Side-chain recognition between a minibinder and a TfoX N-terminal domain

The starting design was a 70-residue minibinder that lay with three strands against its target, a TfoX N-terminal domain-containing protein from Nocardiaceae. All structures described here were computed, and every effect on binding is a prediction drawn from them rather than a measurement.

Target sequence: MAYDELLADRIRDALRDQESLREQKMFGGLAFMVRDRMVVCVGTENRALLVRVDGVREPEYLQLDGAHHAVMGKGRSMGEGWITVDAEALTSEQALQFWVGAALEHHADT

Starting binder sequence: GSEEEAEKELEAILSNKNNIPLELGYVPIKGKPVLSVIYFDEKTGDILLRPFPALSKEKVKEIFEKYANQ

Modelled complex:
Amino acid sequence: MAYDELLADRIRDALRDQESLREQKMFGGLAFMVRDRMVVCVGTENRALLVRVDGVREPEYLQLDGAHHAVMGKGRSMGEGWITVDAEALTSEQALQFWVGAALEHHADT
Amino acid sequence: GSEEEAEKELEAILSNKNNIPLELGYVPIKGKPVLSVIYFDEKTGDILLRPFPALSKEKVKEIFEKYANQ
Repeated sequence: MAYDELLADRIRDALRDQESLREQKMFGGLAFMVRDRMVVCVGTENRALLVRVDGVREPEYLQLDGAHHAVMGKGRSMGEGWITVDAEALTSEQALQFWVGAALEHHADT
Repeated sequence: GSEEEAEKELEAILSNKNNIPLELGYVPIKGKPVLSVIYFDEKTGDILLRPFPALSKEKVKEIFEKYANQ
């Protein structure tokens, strides 16, 4: 058992209009790739969603409930704009749409 | 040929010090599973997926493992 399947269904629905959407298992989670670049990744328990957002706005995003700068492996930073969002911060559809929207906005700009 | 070009391209991607190999994954292309490379580009911060339909799965695995164990 690796990733939150209910959250994955919610993300899949939120991304239904994206062209070239691909789901790819990785990191024990389920990554959502648009044009072969990761937009979000549904993870496990404590860090339910990994998102890539605008690095210039990362300090603003990190003030939001459940948002943390993402790290890879043993503390290696993934760089600016990679944020994990705790599961309890994603229970409302409004919160889900906010984070997916932020990720899509960044993805569209790059 | 086409295989040689794909092999050089995969080598170029994985030998680049900015690219961290993460995983291999299968991608359906025209209904067939194609082994693809997933890597992190430290320069851009992107996680990228790249299929190599012109290479055998054995060749893709061979080259990926050469760099993933560094």

In the binder's third strand, I47 and L49 formed backbone hydrogen bonds with the backbones of target M38 and D36, and D46 made salt bridges with target R37 and R52. In the second strand, I38 rested against target Q24 and M26, and F40 against target M72 and M78. The first strand brought L22, E23 and V27 onto target F27, M26 and R22, respectively. Each mutant was compared with the parent sequence, meaning the best design up to that point.

The mutation of E to W at position 42 was predicted to weaken binding, and the parent was kept. Binder E42 had reached from a loop to form a salt bridge with target R76. Tryptophan cannot supply that charge, which may explain the decline, although the mutant could not be placed reliably enough to check.

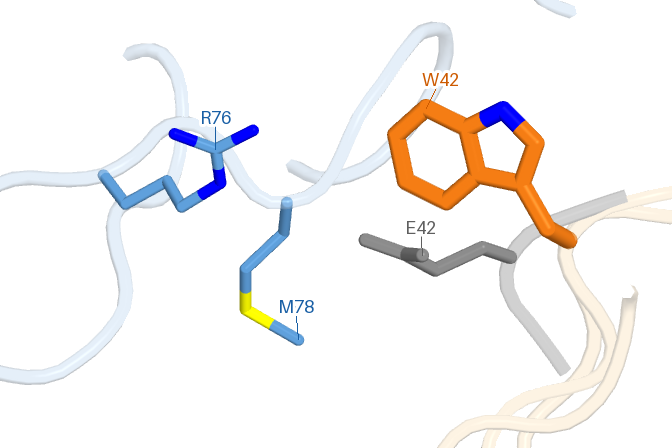
E to W at binder position 42 beside target R76 and M78, with the old side chain in gray, the new one in orange and target residues in blue. Dashes in these pictures mark polar contacts in a single prediction; the discussion ignores those that don't recur across predictions.

A mutant combining V to A at position 27, F to V at 40 and L to H at 48 was predicted to bind far worse and was dropped. The original residues had covered target R22, the M72 and M78 pair, and R37, respectively. Loss of nonpolar surface was a plausible cause, but the binding mode became uncertain and no single mutation could be blamed.

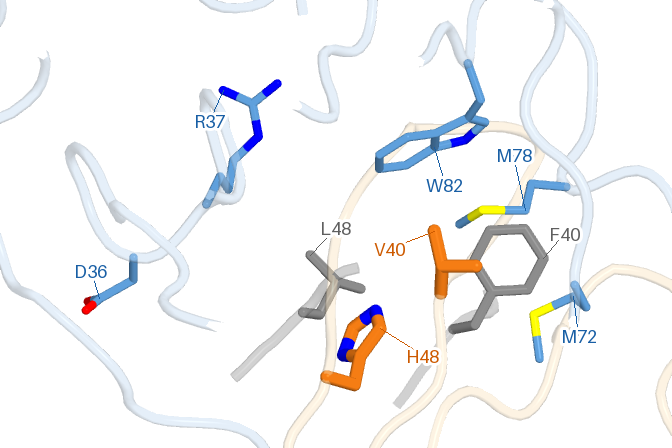
F to V at position 40 and L to H at 48, with target D36, R37, M72, M78 and W82.

Together, F to L at position 40 and E to D at 42 were predicted to destabilize the complex, and neither was retained. Leucine offers target M72 and M78 no aromatic face, while aspartate keeps the charge but has less reach toward target R76. Either might have mattered, and no dependable model emerged to tell them apart.

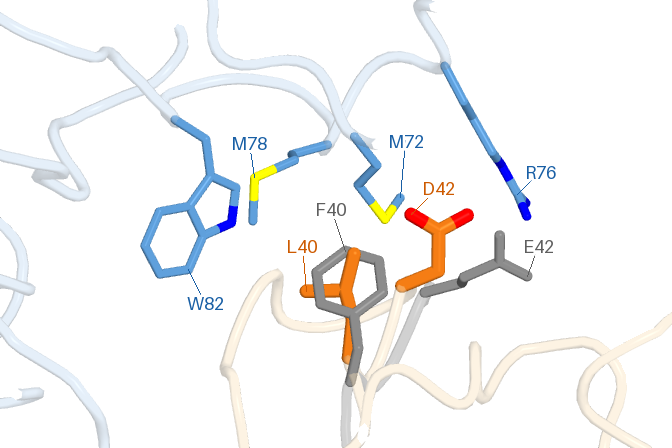
F to L at position 40 and E to D at 42, with target M72, R76, M78 and W82.

With K to G at position 30 and G to K at 45, the binder was predicted to bind better, and this mutant became the parent sequence. Loop position 30 had no lasting contact with the target in either form. Binder K45 kept the glycine's hydrogen bonds to target R52 and W82 and also leaned against target G79. That added contact may have helped, as might a more flexible loop, but the mutations were not tested separately.

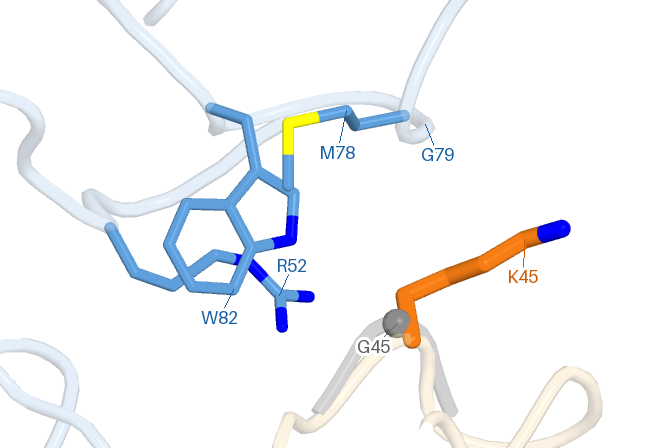
G to K at position 45, with target R52, M78, G79 and W82.

The mutation of P to K at position 28 was predicted to stabilize the complex and was carried forward. Both residues only grazed target R22, so the contacts did not explain the gain. Proline lacks an amide hydrogen and restricts the backbone, and its removal perhaps suited the binder's first strand.

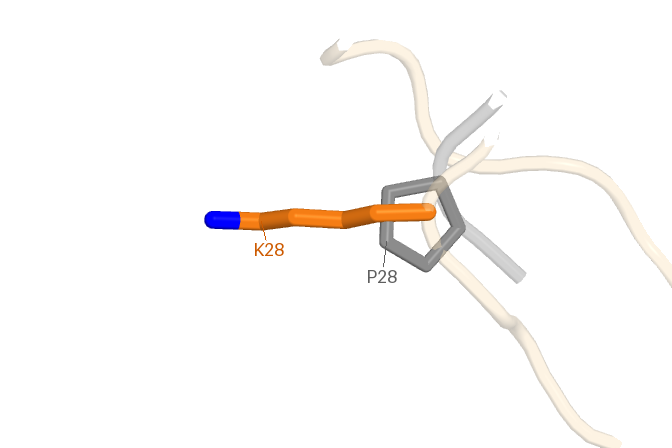
P to K at position 28, with no target residue near enough to be drawn.

Combining L to F at position 22, E to L at 23 and I to W at 38 gave a mutant predicted to bind far worse, and the parent stood. Binder L22 and E23 had lain against target F27, with E23 also touching target M26 and hydrogen bonding to the F27 backbone. Binder I38 had met target Q24 and M26. Larger rings may have crowded this patch, and a leucine side chain cannot hydrogen bond, but the mutant had no clear placement to confirm either idea.

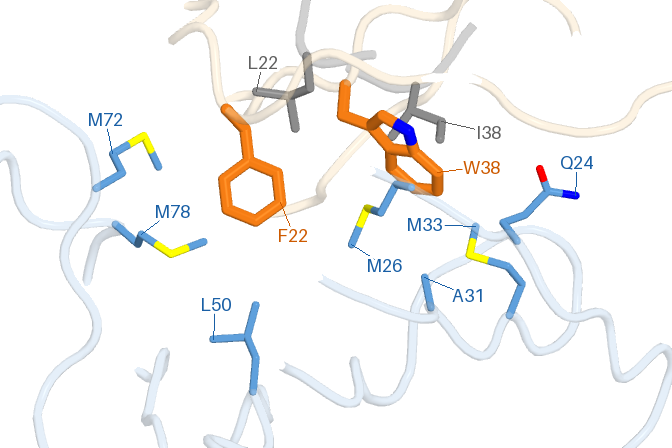
I to W at position 38 and L to F at 22, with target residues including Q24, M26, A31 and M33.

Changing L to Q at position 48 was predicted to destabilize the complex, so leucine stayed. It had rested against target R37, whereas glutamine found no stable partner. Binder D46 also lost its packing against R37, and new contacts elsewhere, including some with target F27, did not compensate. Arginine has a hydrocarbon stem beneath its charged tip, and a nonpolar neighbor probably suited that stem better.

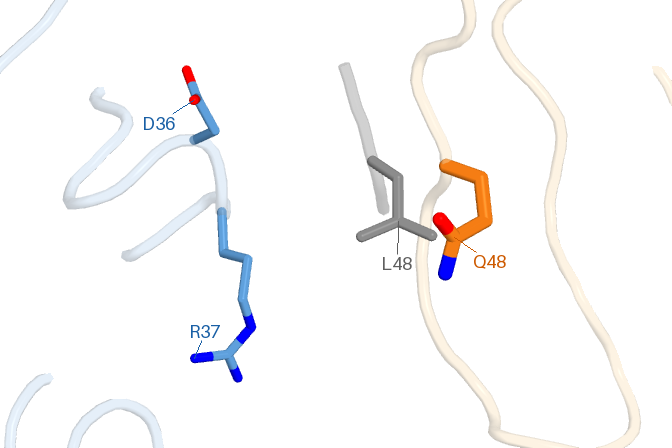
L to Q at position 48, with target D36 and R37.

The mutant with I to E at position 29 was predicted to bind better and replaced the parent sequence. Isoleucine had merely brushed target R22, but glutamate formed a salt bridge with it, and binder I47 picked up a contact with target M26. The likely source of the gain was the placement of a negative charge within reach of the arginine's tip.

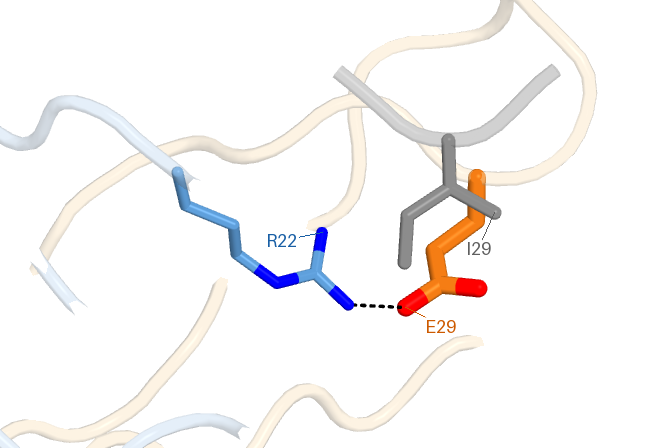
I to E at position 29, with target R22.

Shortening I to V at position 47 left predicted binding about the same, and the parent was retained. Valine no longer reached target M26, but it preserved the backbone hydrogen bond to target M38 and the packing against target M38 and W82. The missing methyl group thus seemed dispensable.

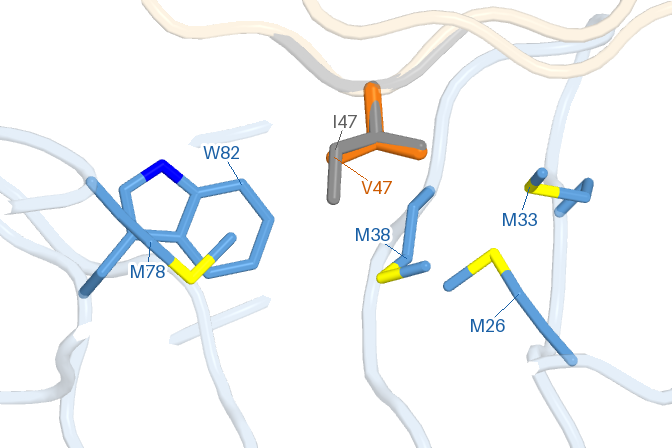
I to V at position 47, with target M26, M33, M38, M78 and W82.

The mutation of K to W at position 45 made little difference to the predicted stability of the complex and was not adopted. Tryptophan kept the hydrogen bonds to target R52 and W82 and spread beyond target G79 onto M78 and E80, while binder I47 lost touch with target M26. The hydrogen bonds persisted with glycine, lysine and tryptophan alike, as expected of bonds made through the backbone.

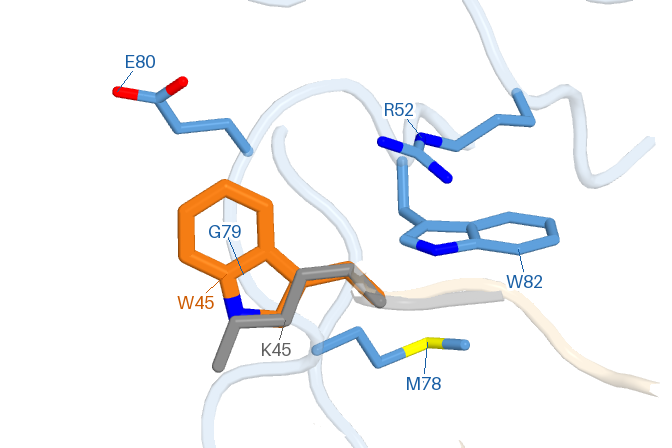
K to W at position 45, with target R52, M78, G79, E80 and W82.

A mutant with L to V at position 49 was predicted to bind far worse and was set aside. Leucine had fitted among target R22, Q24, M33 and D36. Valine reached only Q24 and M33, and the backbone hydrogen bond to D36 disappeared. The salt bridge from binder E29 to target R22 also broke, despite new polar contacts elsewhere. Leucine's length and shape apparently helped to seat the neighboring strands.

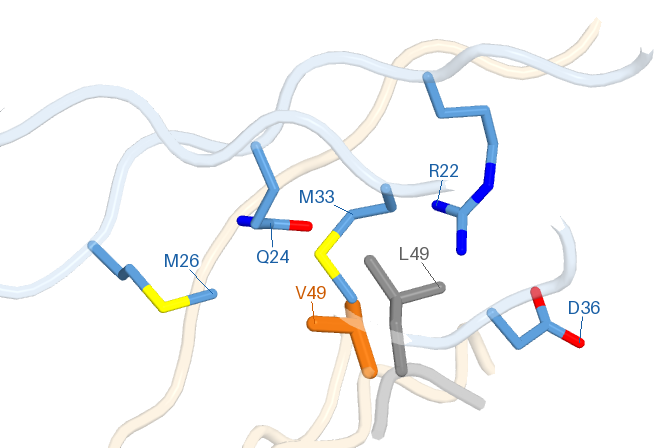
L to V at position 49, with target R22, Q24, M26, M33 and D36.

The combination of V to I at position 27, E to W at 29 and L to N at 48 was predicted to destabilize the complex greatly, and the parent remained. Binder I27 only skimmed target R22 and Q24, W29 gave up the salt bridge to R22, and N48 lost hold of target R37. The losses at 29 and 48 agreed with the earlier single mutants, though their shares could not be separated.

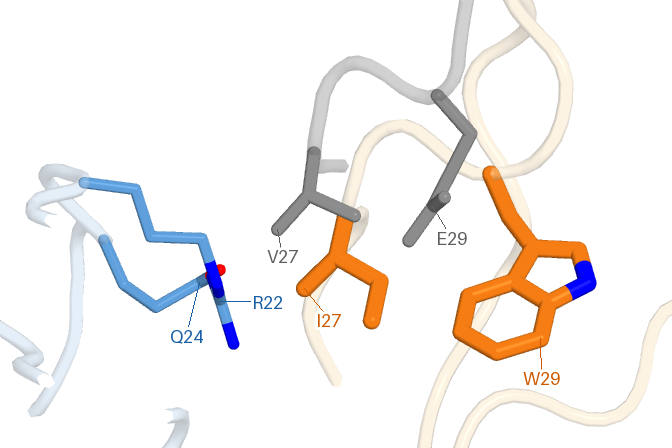
V to I at position 27 and E to W at 29, with target R22 and Q24.

With Y to R at position 26, L to M at 35 and S to A at 36, the mutant was predicted to bind better and became the parent sequence. Binder position 26 still just brushed target Q24, position 35 stayed clear of the target, and position 36 lost its faint contact with Q24. Binder L49 also parted from target M33. These contacts did not account for the improvement, which could be credited only to the set.

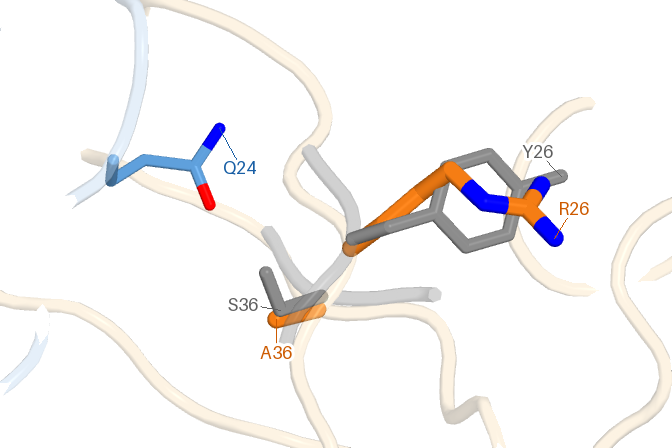
Y to R at position 26 and S to A at 36, with target Q24.

The mutation of I to Y at position 38 was predicted to make binding far worse, and isoleucine was kept. It had nestled against target Q24 and M26, whereas the tyrosine mutant gave no trustworthy arrangement of the complex. As with the earlier mutant containing tryptophan here, the space may have been too tight for an aromatic ring.

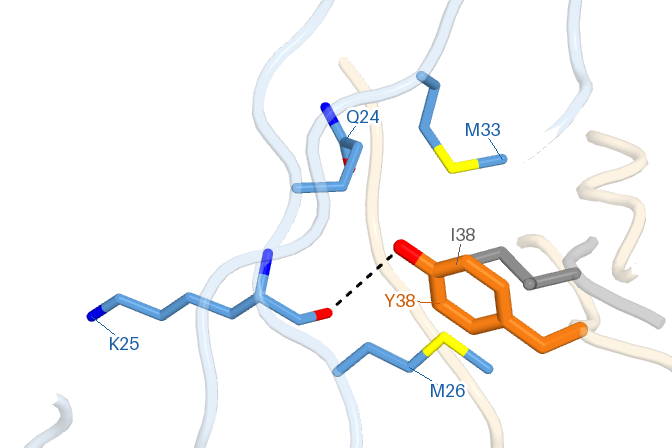
I to Y at position 38, with target Q24, K25, M26 and M33.

Replacing P with G at position 51 was predicted to destabilize the complex, leaving the parent in place. Proline's light contacts with target R22 and D36 vanished, and binder F40 drew away from target M78. Since proline touched so little, its value may have lain in shaping the third strand.

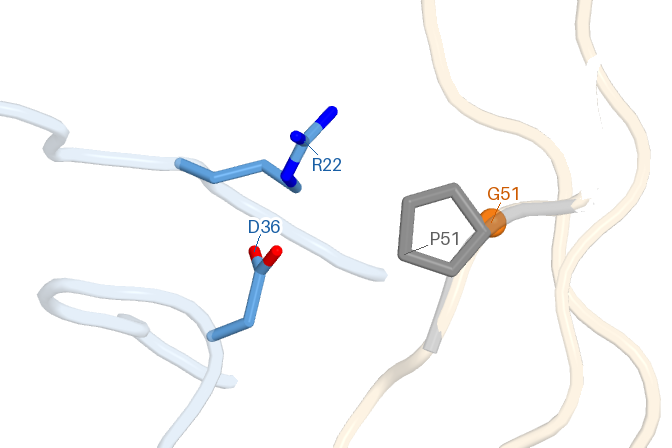
P to G at position 51, with target R22 and D36.

The mutant with R to I at position 26 was predicted to bind about as well as the parent and was not taken forward. Isoleucine, like arginine and tyrosine before it, only grazed target Q24. Arginine's charge therefore seemed unimportant at this position.

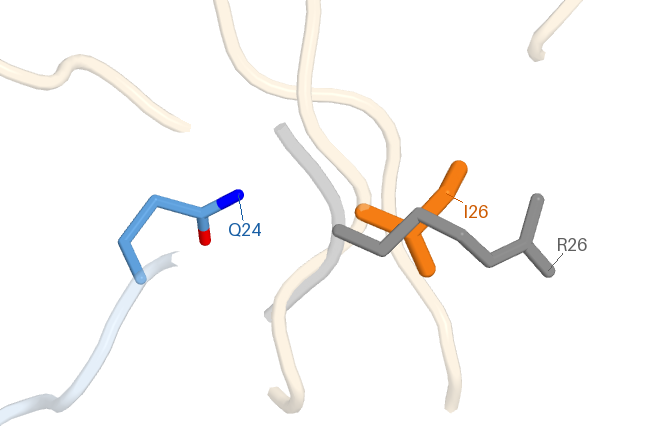
R to I at position 26, with target Q24.

The pairing of S to E at position 2 and E to K at 4 left the complex with much the same predicted stability, and the parent was kept. Both positions lay in the binder's first helix and did not engage the target before or after. Elsewhere, binder L49 regained target M33 and binder E23 lost its hydrogen bond to target F27.

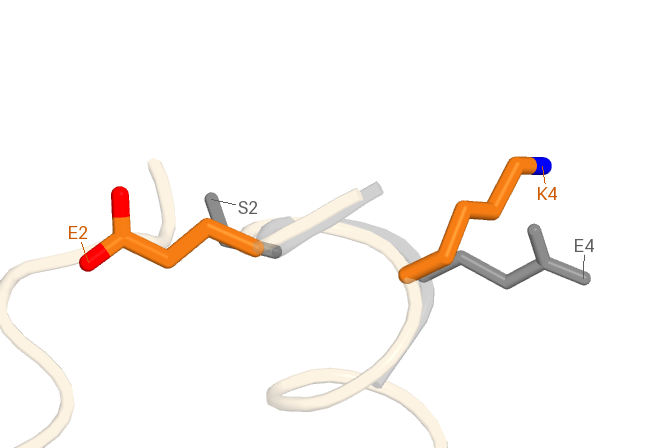
S to E at position 2 and E to K at 4, with no target residue near enough to be drawn.

A mutant carrying S to P at position 2, L to I at 49 and P to T at 51 was predicted to bind far worse and was discarded. Binder P2 stayed off the target, I49 kept leucine's contacts and added target M33, and T51 brushed target R22 but no longer D36. Such small differences did not explain so large a decline, although positions 49 and 51 had each proved sensitive alone.

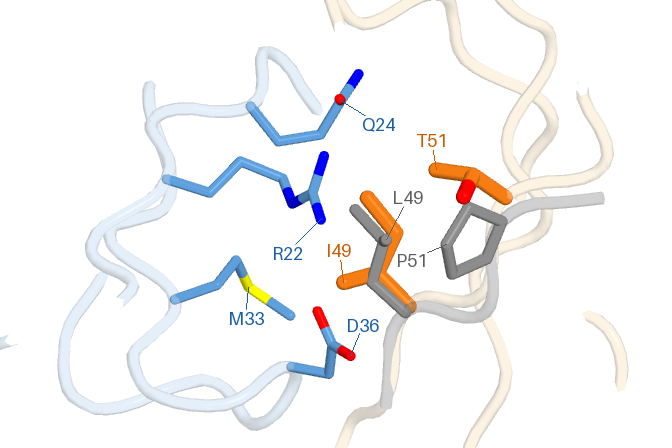
L to I at position 49 and P to T at 51, with target R22, Q24, M33 and D36.

The best design overall carried R26, K28, E29, G30, M35, A36 and K45. It was predicted to bind far better than the starting design, and its interface was modeled with confidence.

Final binder sequence: GSEEEAEKELEAILSNKNNIPLELGRVKEGGKPVMAVIYFDEKTKDILLRPFPALSKEKVKEIFEKYANQ

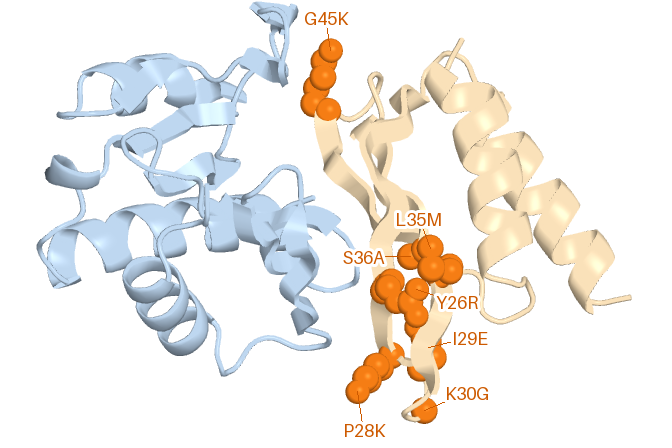
The final complex, with the target in pale blue, the binder in pale orange and side chains that differ from the start as orange spheres.

For this target, the predictions favored a binder strand held by backbone hydrogen bonds from positions 44 and 45 to target R52, from 45 to W82, from 47 to M38 and from 49 to D36. Position 45 accepted lysine or tryptophan, and 47 isoleucine or valine. Leucine was preferred at 49, against target R22, Q24 and D36, and at 48, against target R37. Isoleucine suited position 38, over target Q24 and M26. Binder L22 and E23 beside target F27, V27 beside R22, and F40 beside M72 and M78 also carried the interface, though none was mutated alone.

The target's arginines were met by acidic side chains, with binder E29 paired to R22 and D46 to R52. Glutamate was also preferred to tryptophan at 42, although its salt bridge to target R76 was not evident in the final model. The predictions argued against aromatic rings at 38, polar residues at 48, valine at 49 and glycine at 51. They favored lysine over proline at 28 but keeping proline at 51, so even residues that scarcely met the target appeared to matter.